Supplementary Note: Single-residue swaps in a three-helix minibinder modelled against ribosome-binding factor A

The target was ribosome-binding factor A (RbfA) from a Dehalococcoidia bacterium; the sequence used may cover only one domain of it. RbfA is a bacterial protein that assists maturation of the small ribosomal subunit.

Target sequence (RbfA): MTRRTDRINGVLRQEISKLLSHELNDPRLSGVVSITQVETSTDLRRARVYVSVLGDQQEKNTVLSGINSATRFMRRELGERLTIRYVPELSFVLDESLDEAERIFNLMDNLGTNGHSDGDNKG

The site combined three parts of the target: a helix near the N-terminus (D6 to Q14), neighbouring strands (V33 to Q37, with S52 and V53), and a helical stretch from S97 to T113. The last part offered both greasy side chains (L98, I104, F105, L107, M108) and acidic ones (D99, E100, E102, D109).

The binder was an 89-residue minibinder whose helices 1 and 3 supplied most of the starting contacts.

Starting binder sequence: NNEEEKEAKEELKEVRDLLREIIEELKELMEENEDDAEALEEIESRIEELLRHVNEELKRADHPDLKFFRRLRRIVRAMLRAVRRRRRQ

The two are predicted to dock like this:
Amino acid sequence: MTRRTDRINGVLRQEISKLLSHELNDPRLSGVVSITQVETSTDLRRARVYVSVLGDQQEKNTVLSGINSATRFMRRELGERLTIRYVPELSFVLDESLDEAERIFNLMDNLGTNGHSDGDNKG
Amino acid sequence: NNEEEKEAKEELKEVRDLLREIIEELKELMEENEDDAEALEEIESRIEELLRHVNEELKRADHPDLKFFRRLRRIVRAMLRAVRRRRRQ
Repeated sequence: MTRRTDRINGVLRQEISKLLSHELNDPRLSGVVSITQVETSTDLRRARVYVSVLGDQQEKNTVLSGINSATRFMRRELGERLTIRYVPELSFVLDESLDEAERIFNLMDNLGTNGHSDGDNKG
Repeated sequence: NNEEEKEAKEELKEVRDLLREIIEELKELMEENEDDAEALEEIESRIEELLRHVNEELKRADHPDLKFFRRLRRIVRAMLRAVRRRRRQ
């Protein structure tokens, strides 16, 4: 049952990525790194779109605001480019997996530089 | 270009899944508060596999997800260095 939604998810991810990279010149969107995943509902009416964004929380909020302002335009363009009768309603959420990975390696690196006092008798 | 974009789509999903698995393994390692040499070796090998995927993706011209893979490469290289340093201690 998921094979049809997997195909649509991939197509939507690719086309939304193109729109954000090539068709929208909104300065609020400069922090977008990638569209990493699309999850379309089984009835094809809604799609959750995961966005990776560079920057702190404020920059991420700025990107989401810019994307939300452009949602109507993107749905229109998707309808024309994909030649489909109904484009799912798009809901954008942050993908913070890169930020989490970065946080973890920083913790590992800090522990390696700060916390190894092997043998308390070190001088 | 359409064929490269279709392949990039599939690779991004695989890369994202692999990254998530590595993150979970690292979290588990950090929570156990022990440096398990076998776990670190396995994690290093998986990070090297991820880096190979990322480097292959970055060879593609006009990659639609270029910013993502460039940032991911930087992160994965840093993760690899951190794991290797930890194994040597």

Nothing here was measured in the laboratory: structures and binding effects alike are computational predictions. Each candidate carried one swap and was compared with the reference, meaning the best design up to that point.

Candidate 1. The swap N1S, in the loop at the start of the binder, left predicted binding essentially unchanged, and the reference was kept. Neither N1 nor S1 had a steady contact with the target. One small polar residue replaced another away from the interface, which probably explains the neutral result. Elsewhere, binder V83 gained a contact with target M108, without a visible benefit.

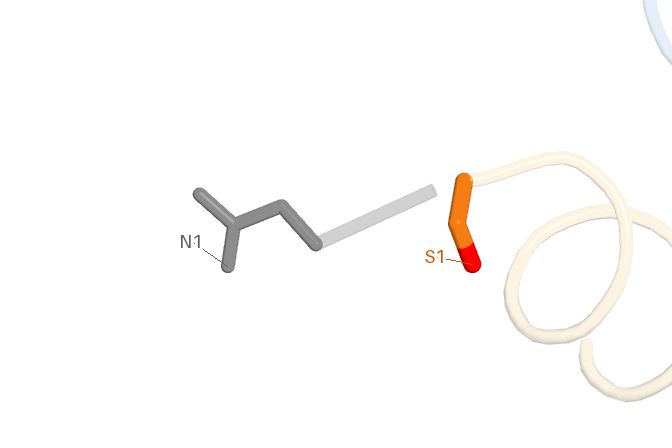
Close-up of the N1S swap, with the old side chain in gray and the new one in orange, the old binder laid onto the new pose, and no target residue near enough to be drawn. These views use one predicted model apiece and draw its polar contacts as dashes; some don't hold up in repeat predictions, and the text doesn't count them.

Candidate 2. With F68Y, on helix 3, the design became a better predicted binder and was adopted as the new reference. F68 had lain against target V33, S34, T36 and L98. Y68 kept S34, T36 and L98, and exchanged V33 for S52. The ring was retained while a hydroxyl was added, which may suit a patch containing serine and threonine, although no hydrogen bond was modelled. V83 again touched M108, but that contact had also appeared with N1S and brought no gain there.

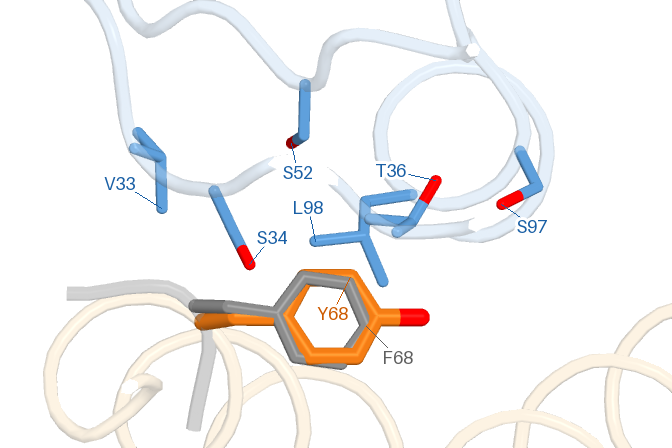
Close-up of the F68Y swap, with target residues V33, S34, T36, S52, S97 and L98 drawn.

Candidate 3. Predicted binding was reduced by R85L, near the end of helix 3, so the reference stayed in place. R85 had formed a salt bridge with target D109; L85 had no steady contact with the target. Leucine carries no charge to pair with an aspartate, and the lost salt bridge is the likely reason. A new hydrogen bond from the side chain of binder K9 to the backbone of target D6 did not make up for it.

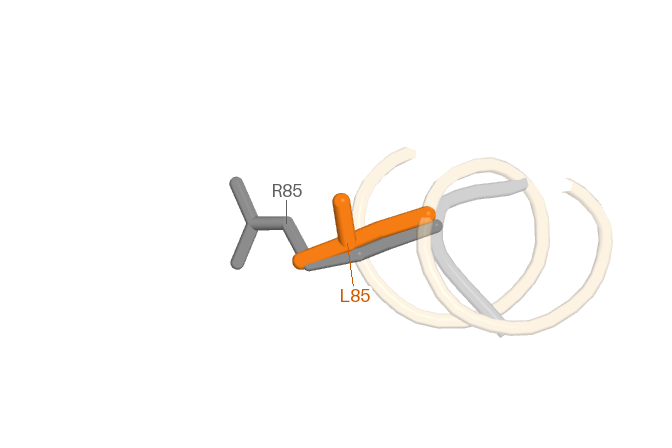
Close-up of the R85L swap, with the old binder laid onto the new pose and no target residue near enough to be drawn.

Candidate 4. L19I, on helix 1, gave a poorer predicted binder and was not carried forward. L19 had rested against target S97, whereas I19 made only marginal contact with S97 and L98. The two side chains are equally greasy but differently shaped, so the weaker fit of the branched isoleucine probably accounts for the loss.

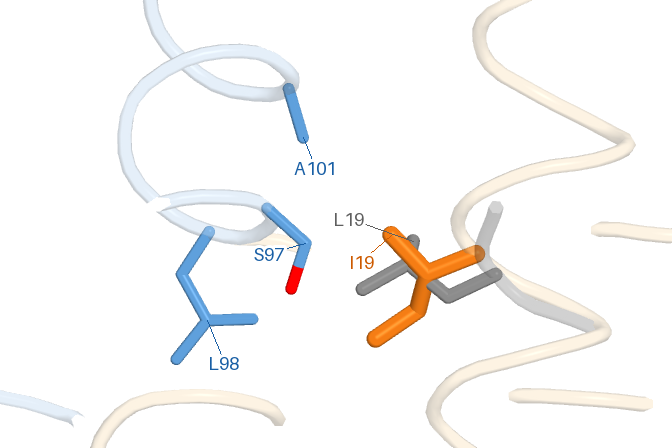
Close-up of the L19I swap, with target residues S97, L98 and A101 drawn.

Candidate 5. A82M, on helix 3, made the design a much poorer predicted binder, and it was set aside. A82 had sat against target F105. In the new model the binder had moved, and M82 lay against T36 instead. Contacts from R71 to L54, M79 to F105 and V83 to M108 disappeared. The long methionine was perhaps too large for the space that alanine had occupied.

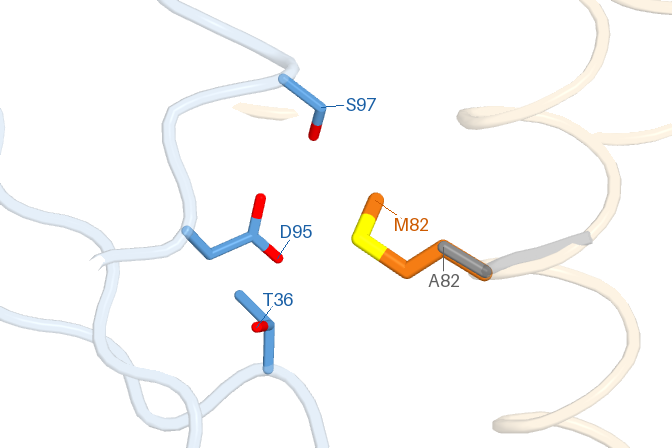
Close-up of the A82M swap, with the old binder laid onto the new pose and target residues T36, D95 and S97 drawn.

Candidate 6. Exchanging one basic residue for another on helix 1, R16K had essentially no effect on predicted binding, and the reference was retained. R16 had been hydrogen-bonded to target Q37, packed against it, and formed a salt bridge with D95. K16 preserved the salt bridge and the hydrogen bond to Q37, added one to T36, and packed against T36 instead. The retained positive charge probably explains why so little changed.

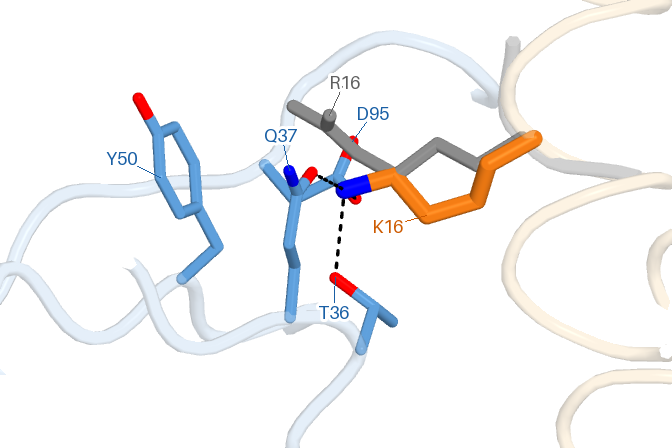
Close-up of the R16K swap, with target residues T36, Q37, Y50 and D95 drawn.

Candidate 7. V83K, on helix 3, was a poorer predicted binder than the reference, which therefore stood. V83 had packed against target M108; K83 made only faint contact with M108 and D109, and the binder adopted a different pose. A charged side chain is a poor partner for the greasy M108, and its proximity to acidic D109 evidently did not compensate in the prediction.

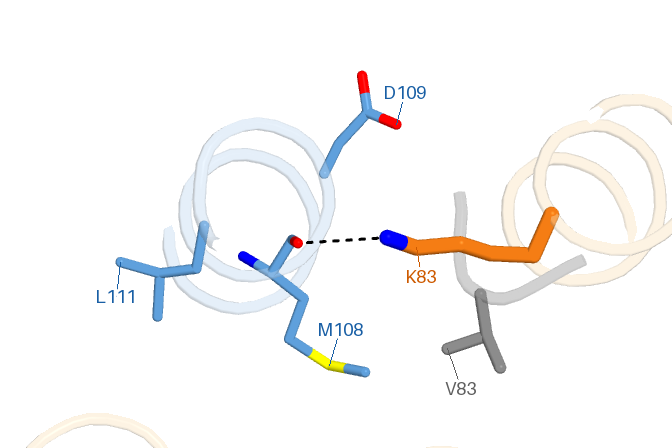
Close-up of the V83K swap, with the old binder laid onto the new pose and target residues M108, D109 and L111 drawn.

Candidate 8. For L72M, also on helix 3, predicted binding was about the same as before, and the swap was not adopted. Both L72 and M72 packed against target L98. Methionine is likewise a sizeable hydrophobic residue, which likely kept this contact in place. Binder I75 lost its contact with E102, with no clear cost.

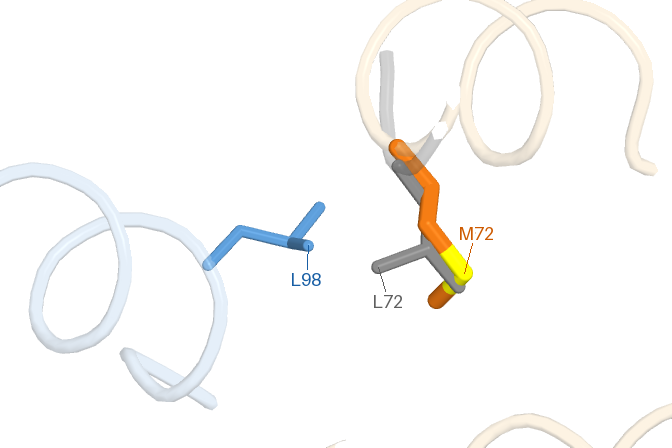
Close-up of the L72M swap, with target residue L98 drawn.

Candidate 9. Predicted binding was improved by L26G, on helix 1, and this design became the new reference, now carrying Y68 and G26. L26 had packed against target I104 and M108, while G26 only grazed I104 and F105. Around it, the binder's I22 and I43 gained contacts with F105, and A82 gained one with D109. Contacts from I75 to A101, A78 to F105 and V83 to M108 were lost. Removing the side chain may have made room for neighbours to meet F105, an arrangement that outweighed the lost leucine contacts in the prediction.

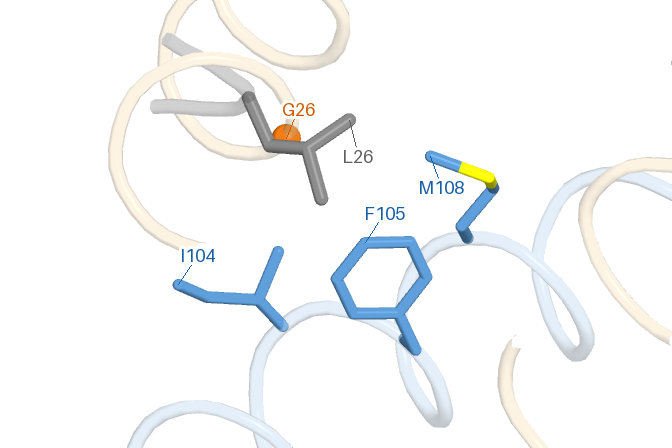
Close-up of the L26G swap, with target residues I104, F105 and M108 drawn.

Candidate 10. K9R, on helix 1, left predicted binding essentially where it was, and the reference did not change. K9 had lain against target D6, and R9 lay against G10 instead. Both residues are positively charged, so the exchange was a mild one; the shift from one neighbour to the other had no evident consequence.

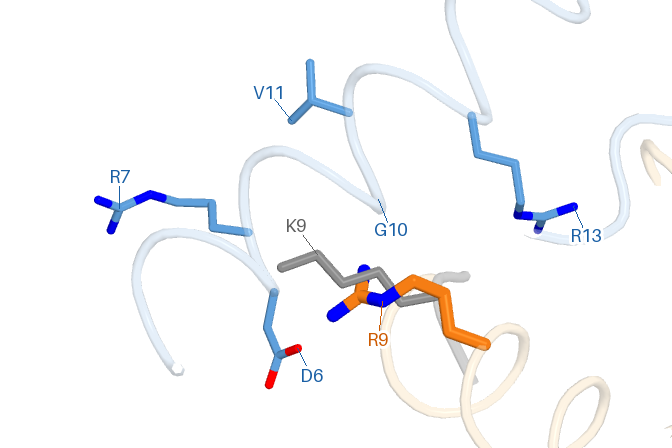
Close-up of the K9R swap, with target residues D6, R7, G10, V11 and R13 drawn.

Candidate 11. At the end of helix 3, R86V produced a poorer predicted binder and was not carried forward. R86 and V86 both packed against target M108, and no other contact change was noted. The swap removed a positive charge, but R86 had no modelled salt bridge with the target, so the contacts do not explain the loss.

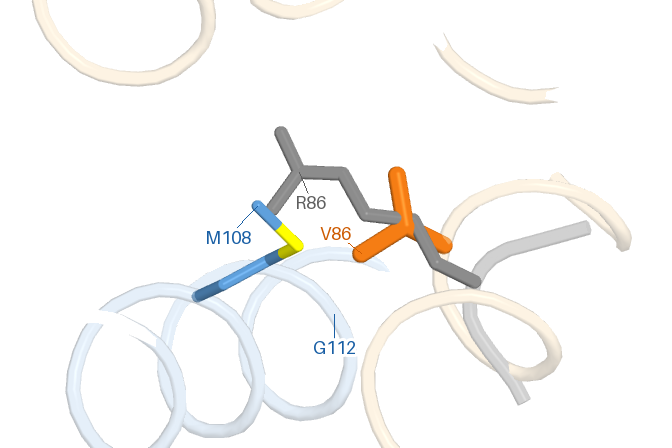
Close-up of the R86V swap, with target residues M108 and G112 drawn.

Candidate 12. G26I put a large hydrophobic residue back at position 26, and predicted binding was reduced; G26 was kept. I26 packed against target I104 and M108, as L26 once had. I75 regained A101 and also touched F105, and R16 gained a salt bridge with D95 but lost its side-chain hydrogen bond to the backbone of T36. I22 and I43 both lost F105. As with leucine, bulk here probably interfered with the arrangement around F105.

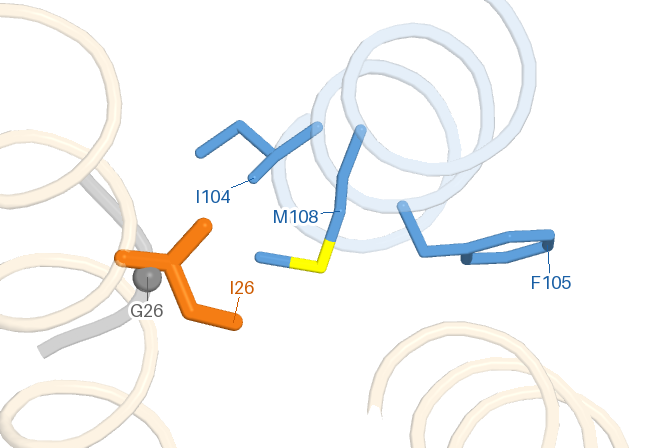
Close-up of the G26I swap, with target residues I104, F105 and M108 drawn.

Candidate 13. L72A was a far poorer predicted binder, and the reference stood. L72 had packed against target L98. With A72, the model no longer settled on a trustworthy placement of the binder, so its individual contacts cannot be interpreted. Alanine is much smaller than leucine or the tolerated methionine, which suggests that a sizeable hydrophobic side chain is needed opposite L98.

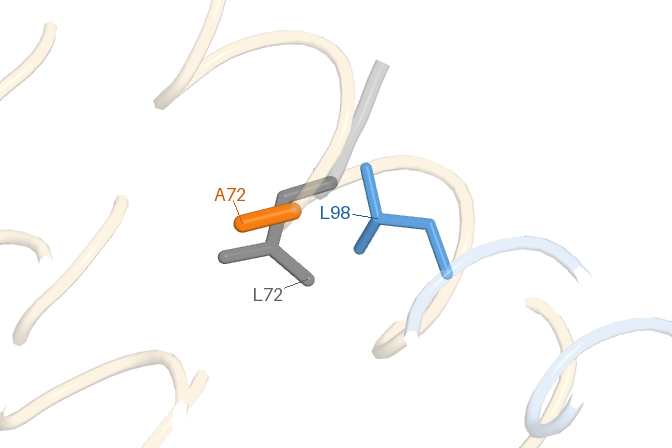
Close-up of the L72A swap, with the variant laid onto the earlier design's pose and target residue L98 drawn.

Candidate 14. M30W, on helix 1, reduced predicted binding and was rejected. M30 and W30 touched the same three target residues, L107, M108 and L111, so position 30 itself lost none of its partners. However, binder R86 lost its contact with M108. The bulkier tryptophan may have crowded the surroundings, though the contacts offer only a partial explanation.

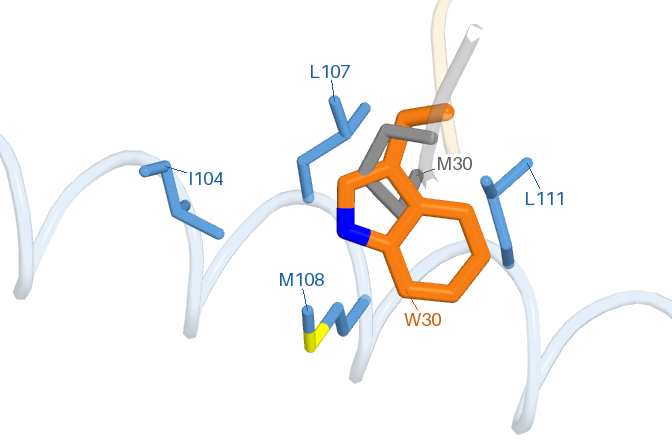
Close-up of the M30W swap, with target residues I104, L107, M108 and L111 drawn.

Candidate 15. With R85Y the design became a much poorer predicted binder, and R85 was retained. The salt bridge to target D109 vanished again, as it had with leucine, and Y85 found no steady contact of its own. L12 also lost T36, and A82 lost D109. The missing positive charge is the probable common cause of both failures at position 85; the additional lost contacts may have deepened this one.

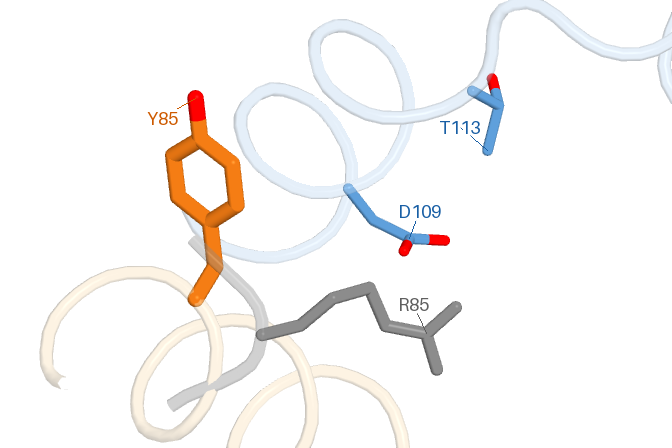
Close-up of the R85Y swap, with target residues D109 and T113 drawn.

Candidate 16. Predicted binding was practically unaffected by A82V, and the reference remained as it was. A82 had packed against target D109; V82 kept that contact and added M108. Valine is only modestly larger than alanine, which may be why it was accommodated where methionine, tried in the earlier reference, was not.

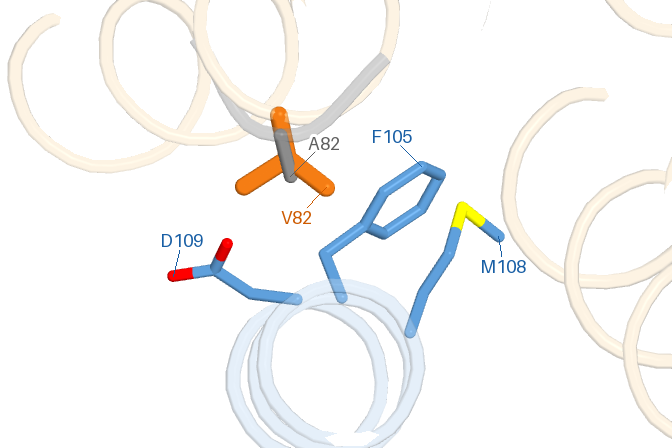
Close-up of the A82V swap, with target residues F105, M108 and D109 drawn.

Candidate 17. Y68F, which restored the starting residue while G26 was present, was a poorer predicted binder, so Y68 was kept. Both Y68 and F68 packed against target S34, T36 and L98, and A82 gained a contact with F105. Since the contacts at position 68 were the same, the tyrosine hydroxyl is the likely source of the difference, consistent with the gain seen when it was introduced.

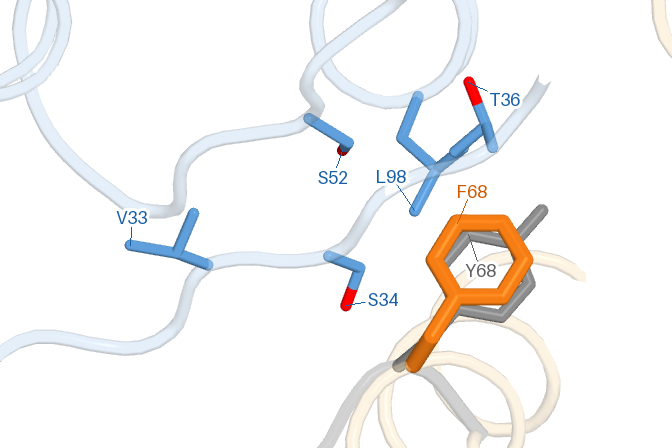
Close-up of the Y68F swap, with target residues V33, S34, T36, S52 and L98 drawn.

Candidate 18. L12D, on helix 1, reduced predicted binding, and the reference was unchanged. L12 had packed against target R13 and T36, but D12 had no steady contact with the target, and R16 lost its packing against Q37. Replacing a greasy side chain with a charged one probably cost the packing, and no salt bridge to R13 appeared in exchange.

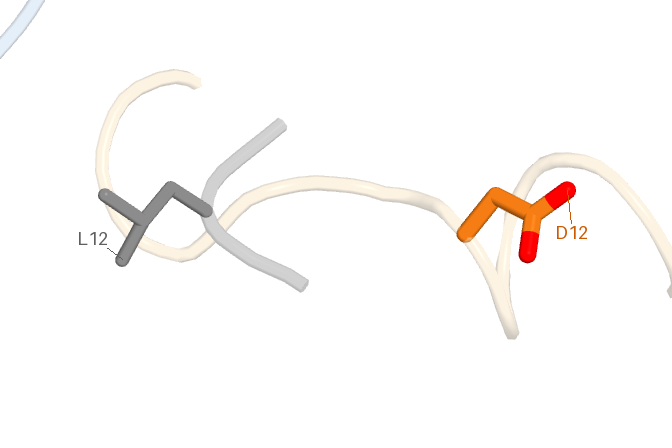
Close-up of the L12D swap, with the old binder laid onto the new pose and no target residue near enough to be drawn.

The best design overall was therefore the starting binder with two swaps, F68Y and L26G. It was a far better predicted binder than the start, and its interface was modelled with confidence.

Final binder sequence: NNEEEKEAKEELKEVRDLLREIIEEGKELMEENEDDAEALEEIESRIEELLRHVNEELKRADHPDLKYFRRLRRIVRAMLRAVRRRRRQ

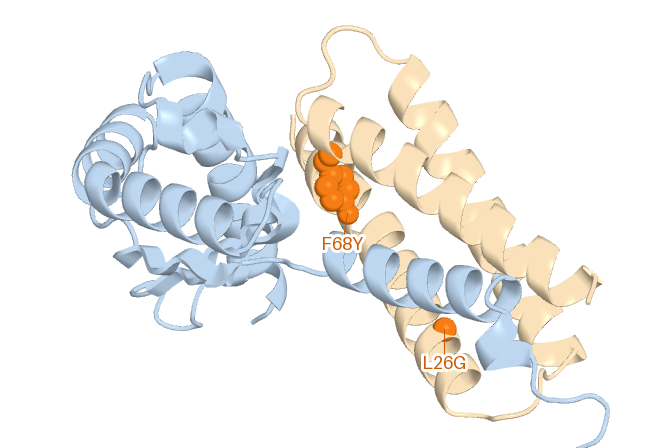
The whole final complex, with the target in pale blue, the binder in pale orange, and the side chains that differ from the start shown as orange spheres.

What this target wants from a binder, as far as the predictions go, is a greasy core bordered by well-placed charge. Opposite L98, position 72 favors a sizeable hydrophobic residue: leucine and methionine were equivalent, and alanine failed. Position 68 favors tyrosine over phenylalanine beside S34 and T36. On helix 1, leucine is favored at 12 and 19, and methionine over tryptophan at 30. Valine is favored over lysine at 83.

Around F105, space matters as much as grease. Glycine at 26 was preferred to both leucine and isoleucine, while I22 and I43 reached F105 in the final model. Position 82 accepted alanine or valine but not methionine, although these were tested in different references.

For charge, the predictions favor arginine at 85, facing D109; neither uncharged replacement was adequate. Lysine and arginine were interchangeable at 9 and 16. Arginine was also preferred to valine at 86, for reasons the contacts leave open. The final model further shows salt bridges from K27 to E100, from R71 to D99 and E102, and from D65 to target R13. These were never varied, so keeping them is a reasonable precaution, not a tested lesson.

The predictions advise against placing charge at 12 or 83, adding bulk at 26 or 30, and removing the positive charge at 85.